# Designing a minibinder for a Sphingomonas PDZ domain-containing protein

The target is a PDZ domain-containing protein from Sphingomonas.

Target sequence: MRPPAADGTVPGTTAAPTAAPPASGQGVAISQLRQDIGFIPRLEGGRLSGLVVRPIGSGAAFRAAGLREGDIITALGGRPVTGPGDIDRLATDFAQGGSLSITVERGDQTLPLSLQIAASKP

Starting binder sequence: SREELEEYYEDIKEFLEENAKDEIKKEKKEQVEKYEKELLQNPKLLMSFISFFMMDPDFREFLKKKR

Co-folded model of the target and the binder:
Amino acid sequence: MRPPAADGTVPGTTAAPTAAPPASGQGVAISQLRQDIGFIPRLEGGRLSGLVVRPIGSGAAFRAAGLREGDIITALGGRPVTGPGDIDRLATDFAQGGSLSITVERGDQTLPLSLQIAASKP
Amino acid sequence: SREELEEYYEDIKEFLEENAKDEIKKEKKEQVEKYEKELLQNPKLLMSFISFFMMDPDFREFLKKKR
């Protein structure tokens, strides 16, 4: 007898659990990063020196990256940030998924963070 | 165009005054005021600055309401 799928999941199938998305191994979609993290450019001497971050939307990707409000991203994927193209390039660079390294300044310290990025996109 | 970039810059200033939380709003406003001269004299830098806000869904909603 086939069970009804009242919950939107079926028995005997890998039901997508509502397990928190705490960098579980699925990773975060690049589109979710753009939706959950606000980037405010920090300018020094006529050039971009970093990105001040804030949580927006659900904030899930912001928290999964280990970010705090007011952190300043200085490097993404081991490259210093130079403009919005660095964010756009993440979709290409992590199309196969992977671990995104994020270097932040928090107060007077530099911290290495990492975030798992989900493979592929439609 | 330069005129278009300056219009977006003014929209960004208005957005920051109206929509950012107090703590972040204060820091952003101080940064914008500090670097305004450099931004207006450097179109590449200004374009990059605007592009970050164009990626922000809250700013995009702000622009839709303004029109």
């Amino acid at each position: 007898m086939r069970p009804p799928a009242a919950d939107g999941t079926v028995p005997g199938t890998t039901a997508a659990p509502t397990a928190a998305p705490p960098a579980s191994g699925q990773g975060v979609a690049i589109s979710q990063l753009r939706q959950d993290i606000g980037f405010i450019p920090r300018l020094e001497g006529g050039r971009l020196s970093g990105l001040v971050v804030r949580p927006i939307g659900s904030g899930a990707a912001f928290r999964a990256a280990g970010l705090r409000e007011g952190d300043i991203i200085t490097a993404l994927g081991g490259r210093p940030v130079t403009g919005p193209g660095d964010i756009d390039r993440l979709a290409t660079d992590f199309a196969q998924g992977g671990s995104l390294s994020i270097t932040v300044e928090r107060g007077d310290q530099t911290l290495p963070l990492s975030l798992q990025i989900a493979a592929s996109k439609p | 165009s330069r005129e278009e970039l300056e219009e977006y810059y003014e929209d960004i200033k208005e957005f920051l005054e109206e929509n950012a939380k107090d703590e972040i709003k204060k820091e952003k406003k101080e940064q914008v005021e500090k670097y305004e001269k450099e931004l207006l004299q450097n179109p590449k830098l200004l374009m990059s600055f605007i592009s970050f806000f164009m990626m922000d869904p809250d700013f995009r909603e702000f622009l839709k309401k303004k029109r």

All structures and changes in binding described here come from computation, not measurement.

## Binder helix 3 and its neighbours

Step 1. What do E38D, S48T and F52P do together? The binder's Glu38 hydrogen-bonds to the backbone of target Gly46. In helix 3, Ser48 grazes target Pro84, and Phe52 lies against target Pro41, Leu48, Leu51, Gly83 and Pro84.

Result: The predicted effect is strongly negative, so the starting design remains the running best. The variant cannot be placed reliably on the target. Proline probably disturbs helix 3 while removing a broad nonpolar contact, although its share is not isolated.

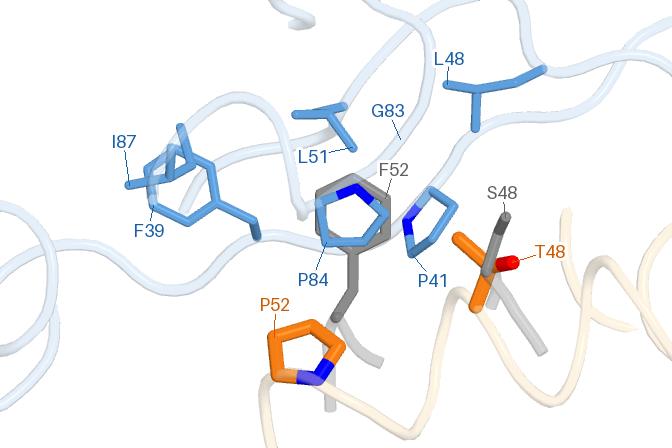
F52P and S48T near target Pro41, Leu48, Leu51 and Pro84, with old side chains gray, new ones orange and target residues blue. Here and below, any dashes link polar atoms that lie close in one sampled model; the text goes by what most predictions agree on, which may be fewer bonds.

Step 2. How does the binder respond to F15Q, F53L and P57V? Its Phe15, in helix 1, just reaches target Arg54. Phe53 in helix 3 rests on target Pro41, and Pro57 in helix 4 on target Ile56.

Result: The edits have a large negative predicted effect and are dropped. No dependable binding arrangement emerges. Losing two aromatic rings could harm both the fold and the interface.

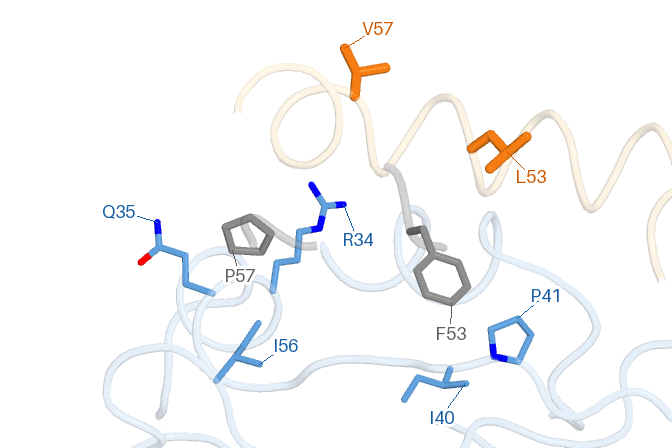
P57V and F53L, overlaid on the earlier design's pose, near target Ile40, Pro41 and Ile56.

Step 3. What about F15D alone, replacing the binder ring that skims target Arg54?

Result: Strongly negative is again the prediction, and Phe15 stays. The binder's position becomes uncertain. Since Phe15 has so little target contact, it may instead support the binder's own core, where neither aspartate nor the glutamine of step 2 would suit.

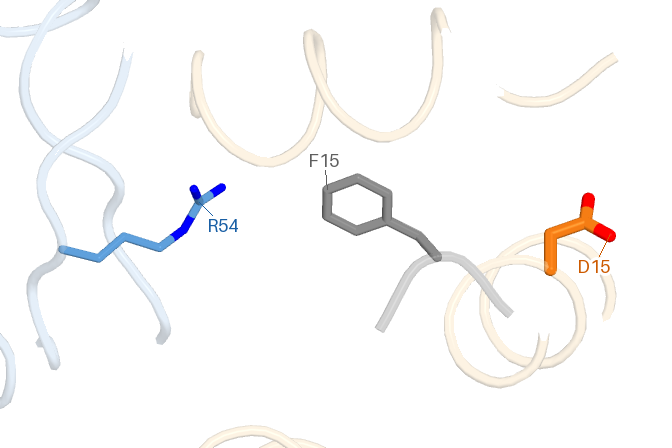
F15D, overlaid on the earlier design's pose, beside target Arg54.

## Around target Ile40 and Pro84, and beyond

Step 4. What follows from K25W? The binder's Lys25, in helix 2, makes no consistent contact with the target.

Result: The predicted effect is strongly positive, and K25W enters the running best. Trp25 settles against target Ile40, as does binder Ile24. At target Gly46, binder Glu38 trades its hydrogen bond for packing and Leu45 loses contact. The gain likely comes from the broad indole ring covering a nonpolar side chain on the target's strand.

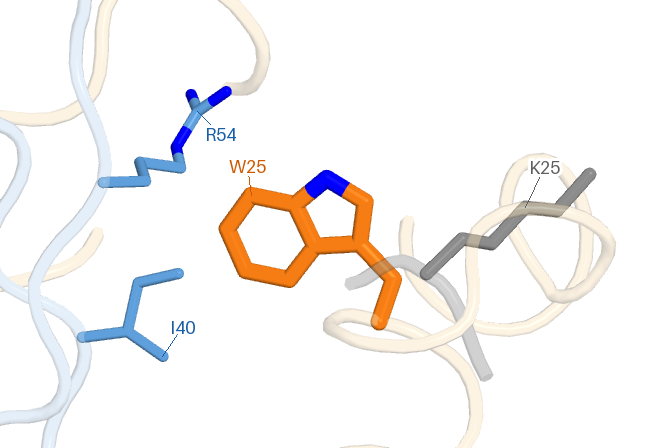
K25W with target Ile40 and Arg54.

Step 5. Does S48I matter? The binder's Ser48 only brushes target Gly83 and Pro84.

Result: The predicted effect is neutral, so serine stays. Ile48 packs against target Pro84, while binder Phe52 loses target Leu48. One contact may simply offset the other.

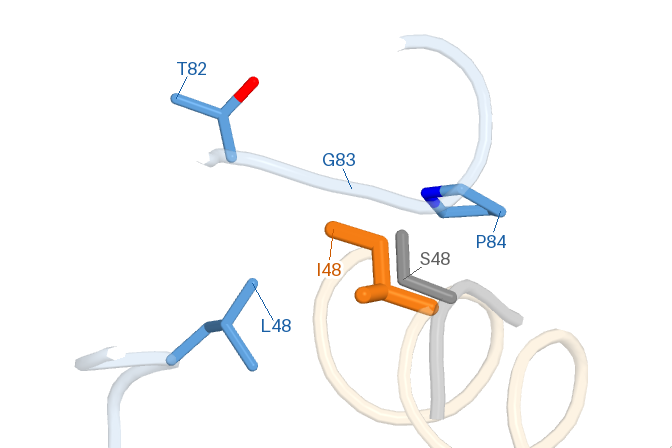
S48I near target Leu48, Thr82, Gly83 and Pro84.

Step 6. What does K13I do in helix 1, where the binder's Lys13 has no lasting target contact?

Result: Its predicted effect is negative, and it is not kept. Ile13 has no regular partner on the target either, so the contacts do not explain the loss.

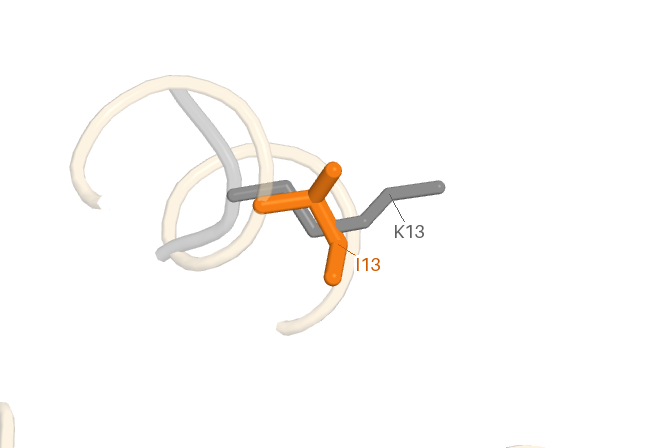
K13I, with no target residue close enough to be drawn.

Step 7. How do K28Q and E38D fare in helix 2? The binder's Lys28 leans on target Ile40 and hydrogen-bonds to the backbone of target Pro41, while Glu38 sits against target Gly46.

Result: The pair has a positive predicted effect and joins the running best. Gln28 and Asp38 preserve those contacts, and binder Gln31 stops packing against target Leu43. Nothing here clearly accounts for the gain, and neither edit can be credited alone.

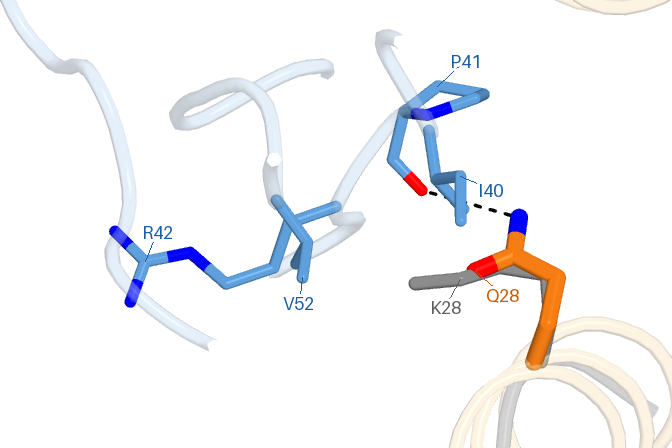
K28Q beside target Ile40, Pro41, Arg42 and Val52.

Step 8. What happens with F52L? The binder's Phe52 spans target Pro41, Leu48, Leu51, Gly83 and Pro84.

Result: The predicted effect is positive, and the running best now carries K25W, K28Q, E38D and F52L. Leu52 retains only target Pro41, Leu51 and Pro84. A smaller, branched side chain may fit this nonpolar patch more comfortably than a rigid ring, even though it touches less.

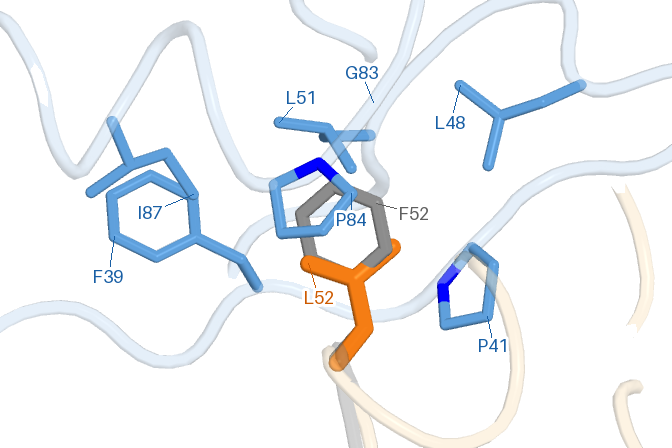
F52L among target Pro41, Leu48, Leu51, Gly83 and Pro84.

Step 9. What comes of I24E, Q28M and D38H? In binder helix 2, Ile24 contacts target Ile40 and Arg54, Gln28 meets target Ile40 and bonds to the Pro41 backbone, and Asp38 rests on target Gly46.

Result: Together they are negative in predicted effect, and none is retained. Glu24 lies near target Glu69. Met28 covers target Ile40, Pro41 and Leu43, His38 adds a backbone hydrogen bond at target Gly46, and Trp25 reaches target Arg54. Charge repulsion and the loss of Ile24's packing plausibly outweigh these additions.

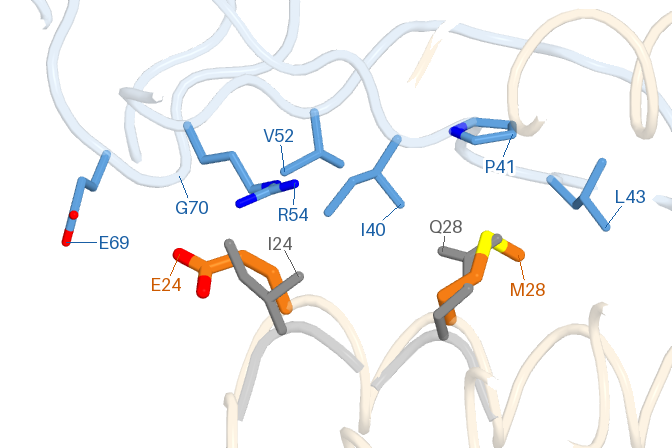
I24E and Q28M near target Ile40, Pro41, Leu43, Arg54 and Glu69.

Step 10. How about I24V, K26R and S48I? The binder's Ile24 lies against target Ile40 and Arg54, Lys26 in the same helix has no regular target partner, and Ser48 now packs against target Pro84.

Result: The predicted effect is essentially nil, leaving the running best unchanged. Val24 keeps target Ile40 but not Arg54, Arg26 finds no partner, and Ile48 stays on target Pro84. Unless the edits cancel, position 24 seems to tolerate a smaller nonpolar residue.

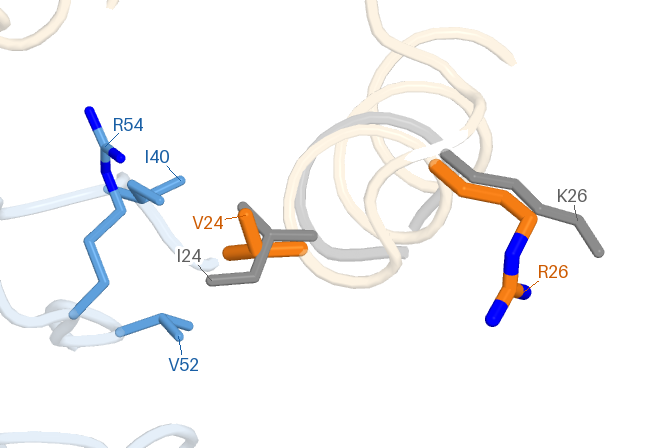
I24V and K26R with target Ile40, Val52 and Arg54.

## Target Pro41 to Leu43 and the adjoining nonpolar patch

Step 11. What is the effect of Q31D with S48I? The binder's Gln31, in helix 2, lies along target Arg42 and hydrogen-bonds to the backbone of target Leu43. Ser48 contacts target Pro84.

Result: The prediction is a negative effect, and both edits are set aside. Asp31 only grazes its two neighbours, while Ile48 maintains the Pro84 contact. Because S48I is neutral in step 5, Q31D is the likelier cause: aspartate is shorter and lacks glutamine's amide hydrogen-bond donor.

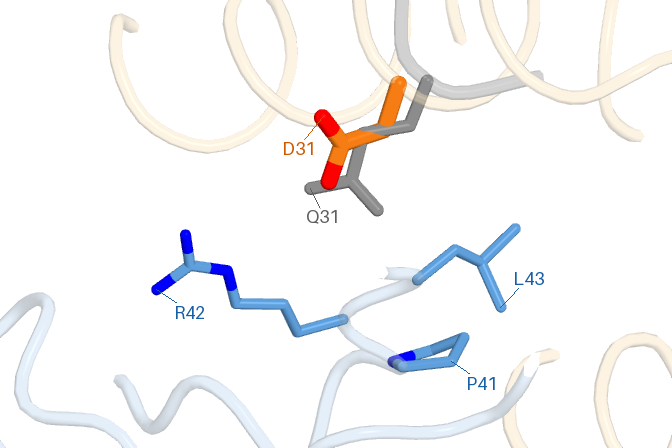
Q31D beside target Pro41, Arg42 and Leu43.

Step 12. Where do L52D and D56E lead? The binder's Leu52 nestles among target Pro41, Leu51 and Pro84, and its loop residue Asp56 forms a salt bridge with target Arg54.

Result: The predicted effect is large and negative, so the running best stands. The modelled complex is too uncertain to assign contacts. Burying a charge at position 52 is probably costly, though lengthening the acid at 56 could contribute.

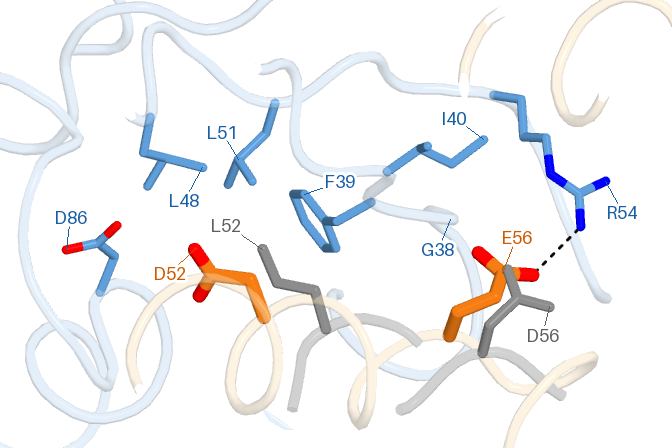
L52D and D56E near target Phe39, Leu48, Leu51 and Arg54.

Step 13. What does L52P do by itself, at the same helix 3 contact with target Pro41, Leu51 and Pro84?

Result: This edit has a strongly negative predicted effect and is discarded. Pro52 still meets target Pro41 and Pro84 but misses Leu51, and binder Met55 loses target Ile87. Proline has less reach and cannot donate a helical backbone hydrogen bond, which may explain why the disruption spreads to the next turn.

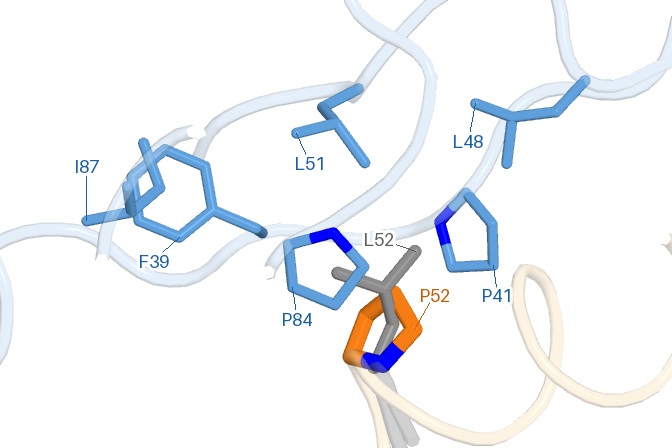
L52P among target Pro41, Leu51, Pro84 and Ile87.

Step 14. How do W25V, Q31E and L39W play out along binder helix 2? Trp25 covers target Ile40, Gln31 touches target Arg42 and bonds to the Leu43 backbone, and Leu39 rests on target Leu43.

Result: Their predicted effect is strongly negative, and none carries forward. The binder shifts, leaving Val25 scarcely in reach of target Ile40 and Glu31 of target Leu43, although Trp39 holds its contact. Binder Ile24 loses target Ile40 and Arg54, and binder Tyr35 loses target Leu43. New packing by Gln28 on target Pro41 and Leu52 on target Leu48 apparently cannot make up for the loosened helix. No single edit is isolated.

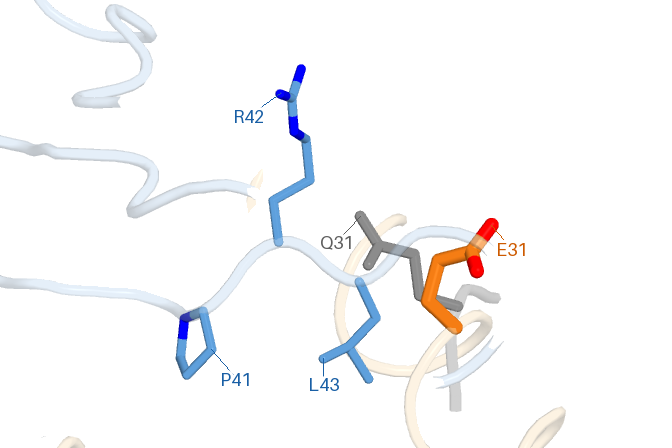
Q31E beside target Pro41, Arg42 and Leu43.

Step 15. What changes with Q28A and S48I? The binder's Gln28 contacts target Ile40 and hydrogen-bonds to the Pro41 backbone, and Ser48 sits on target Pro84.

Result: The predicted effect is neutral, and the pair is not adopted. Ala28 just brushes target Ile40, and Ile48 skims target Leu48, Thr82, Gly83 and Pro84. Binder Trp25 gains target Arg54, while binder Asp22 approaches the like-charged target Glu69. The hydrogen bond from position 28 appears dispensable, perhaps because Trp25 compensates.

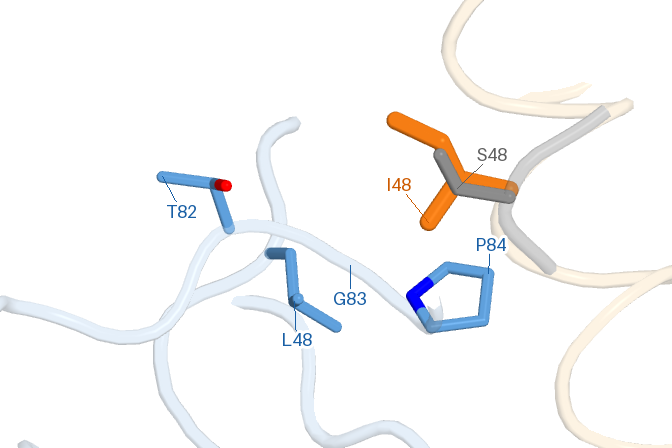
S48I with target Leu48, Thr82, Gly83 and Pro84.

Step 16. What do D38E and L52N bring? The binder's Asp38 touches target Gly46, and Leu52 contacts target Pro41, Leu51 and Pro84.

Result: A large negative effect is predicted, so neither is kept. Glu38 remains on target Gly46, whereas Asn52 holds target Pro41 and Pro84 but loses Leu51. Earlier running bests accommodate Glu38, so suspicion falls mainly on placing a polar amide in the nonpolar patch.

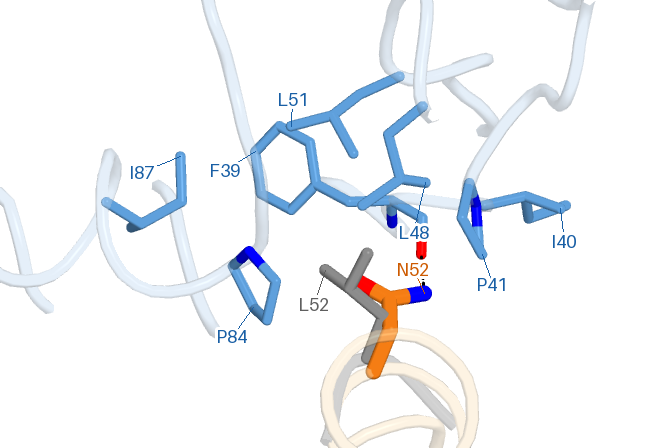
L52N among target Pro41, Leu48, Leu51 and Pro84.

Step 17. How does the binder take Q28A, V32L and F49V? Its Gln28 meets target Ile40 and bonds to the Pro41 backbone, Val32 in helix 2 has no consistent target contact, and Phe49 in helix 3 lies across target Pro41 and Leu43.

Result: The predicted effect is positive, and all three enter the running best. Ala28 lightly touches target Ile40, Leu32 grazes target Leu43, and Val49 keeps only target Pro41. Again Trp25 gains target Arg54 and Asp22 nears target Glu69. Since Q28A belongs to a neutral pair in step 15, the benefit may involve repacking around a larger residue 32 and a smaller residue 49, but their roles are not separated.

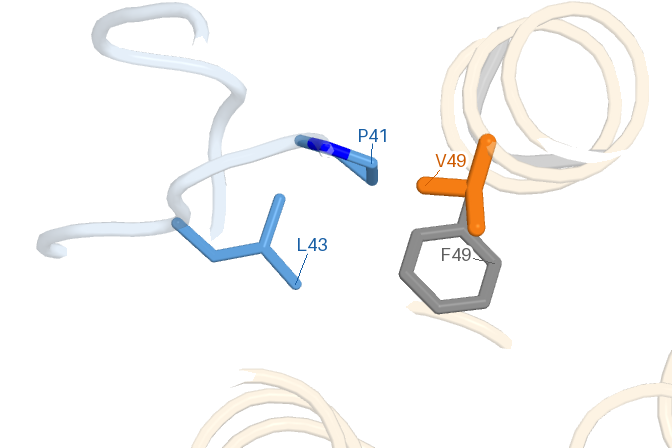
F49V beside target Pro41 and Leu43.

## The whole interface

The overall best design carries K25W, K28A, V32L, E38D, F49V and F52L. Relative to the start, their combined predicted effect is strongly positive, and the interface is modelled with confidence.

Final binder sequence: SREELEEYYEDIKEFLEENAKDEIWKEAKEQLEKYEKDLLQNPKLLMSVISLFMMDPDFREFLKKKR

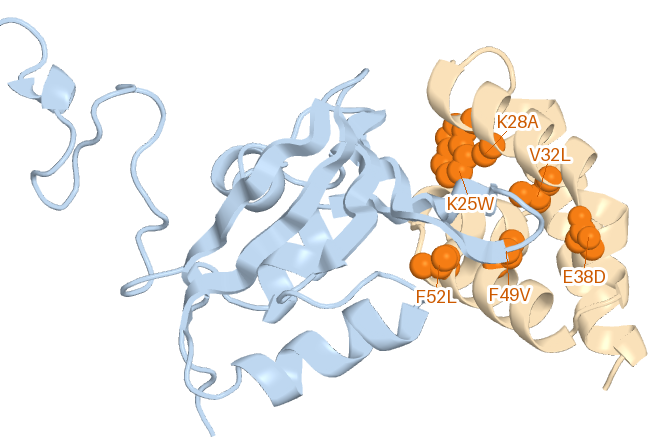
The whole final complex, with the target pale blue, the binder pale orange and side chains that differ from the start as orange spheres.

The predictions favor nonpolar coverage of the target strand bearing Ile40, Pro41 and Leu43. Tryptophan at binder position 25 gives the clearest single gain, and alongside a nonpolar residue 24 it covers target Ile40 and Arg54. At binder position 52, leucine is the best residue tried against target Pro41, Leu51 and Pro84. Binder Val49 and Phe53 also meet target Pro41, while Tyr35 and Leu39 cover target Leu43. Further packing comes from binder Ser48 and Ser51 on target Pro84, Met55 on target Ile87, and Pro57 on target Ile56.

Among polar contacts, the favored design keeps binder Gln31 bonded to the backbone of target Leu43, and binder Asp56 and Asp58 paired with target Arg54, though none of these is tested alone. Binder position 28 can be small, and extra bulk at 48 offers no predicted advantage.

The predictions argue against proline, charge or a polar amide at binder position 52, and against polar replacements for Phe15 or isoleucine in place of Lys13. With less certainty, because the edits come in groups, they also favor keeping position 25 large and avoiding acidic side chains at 24 and 31.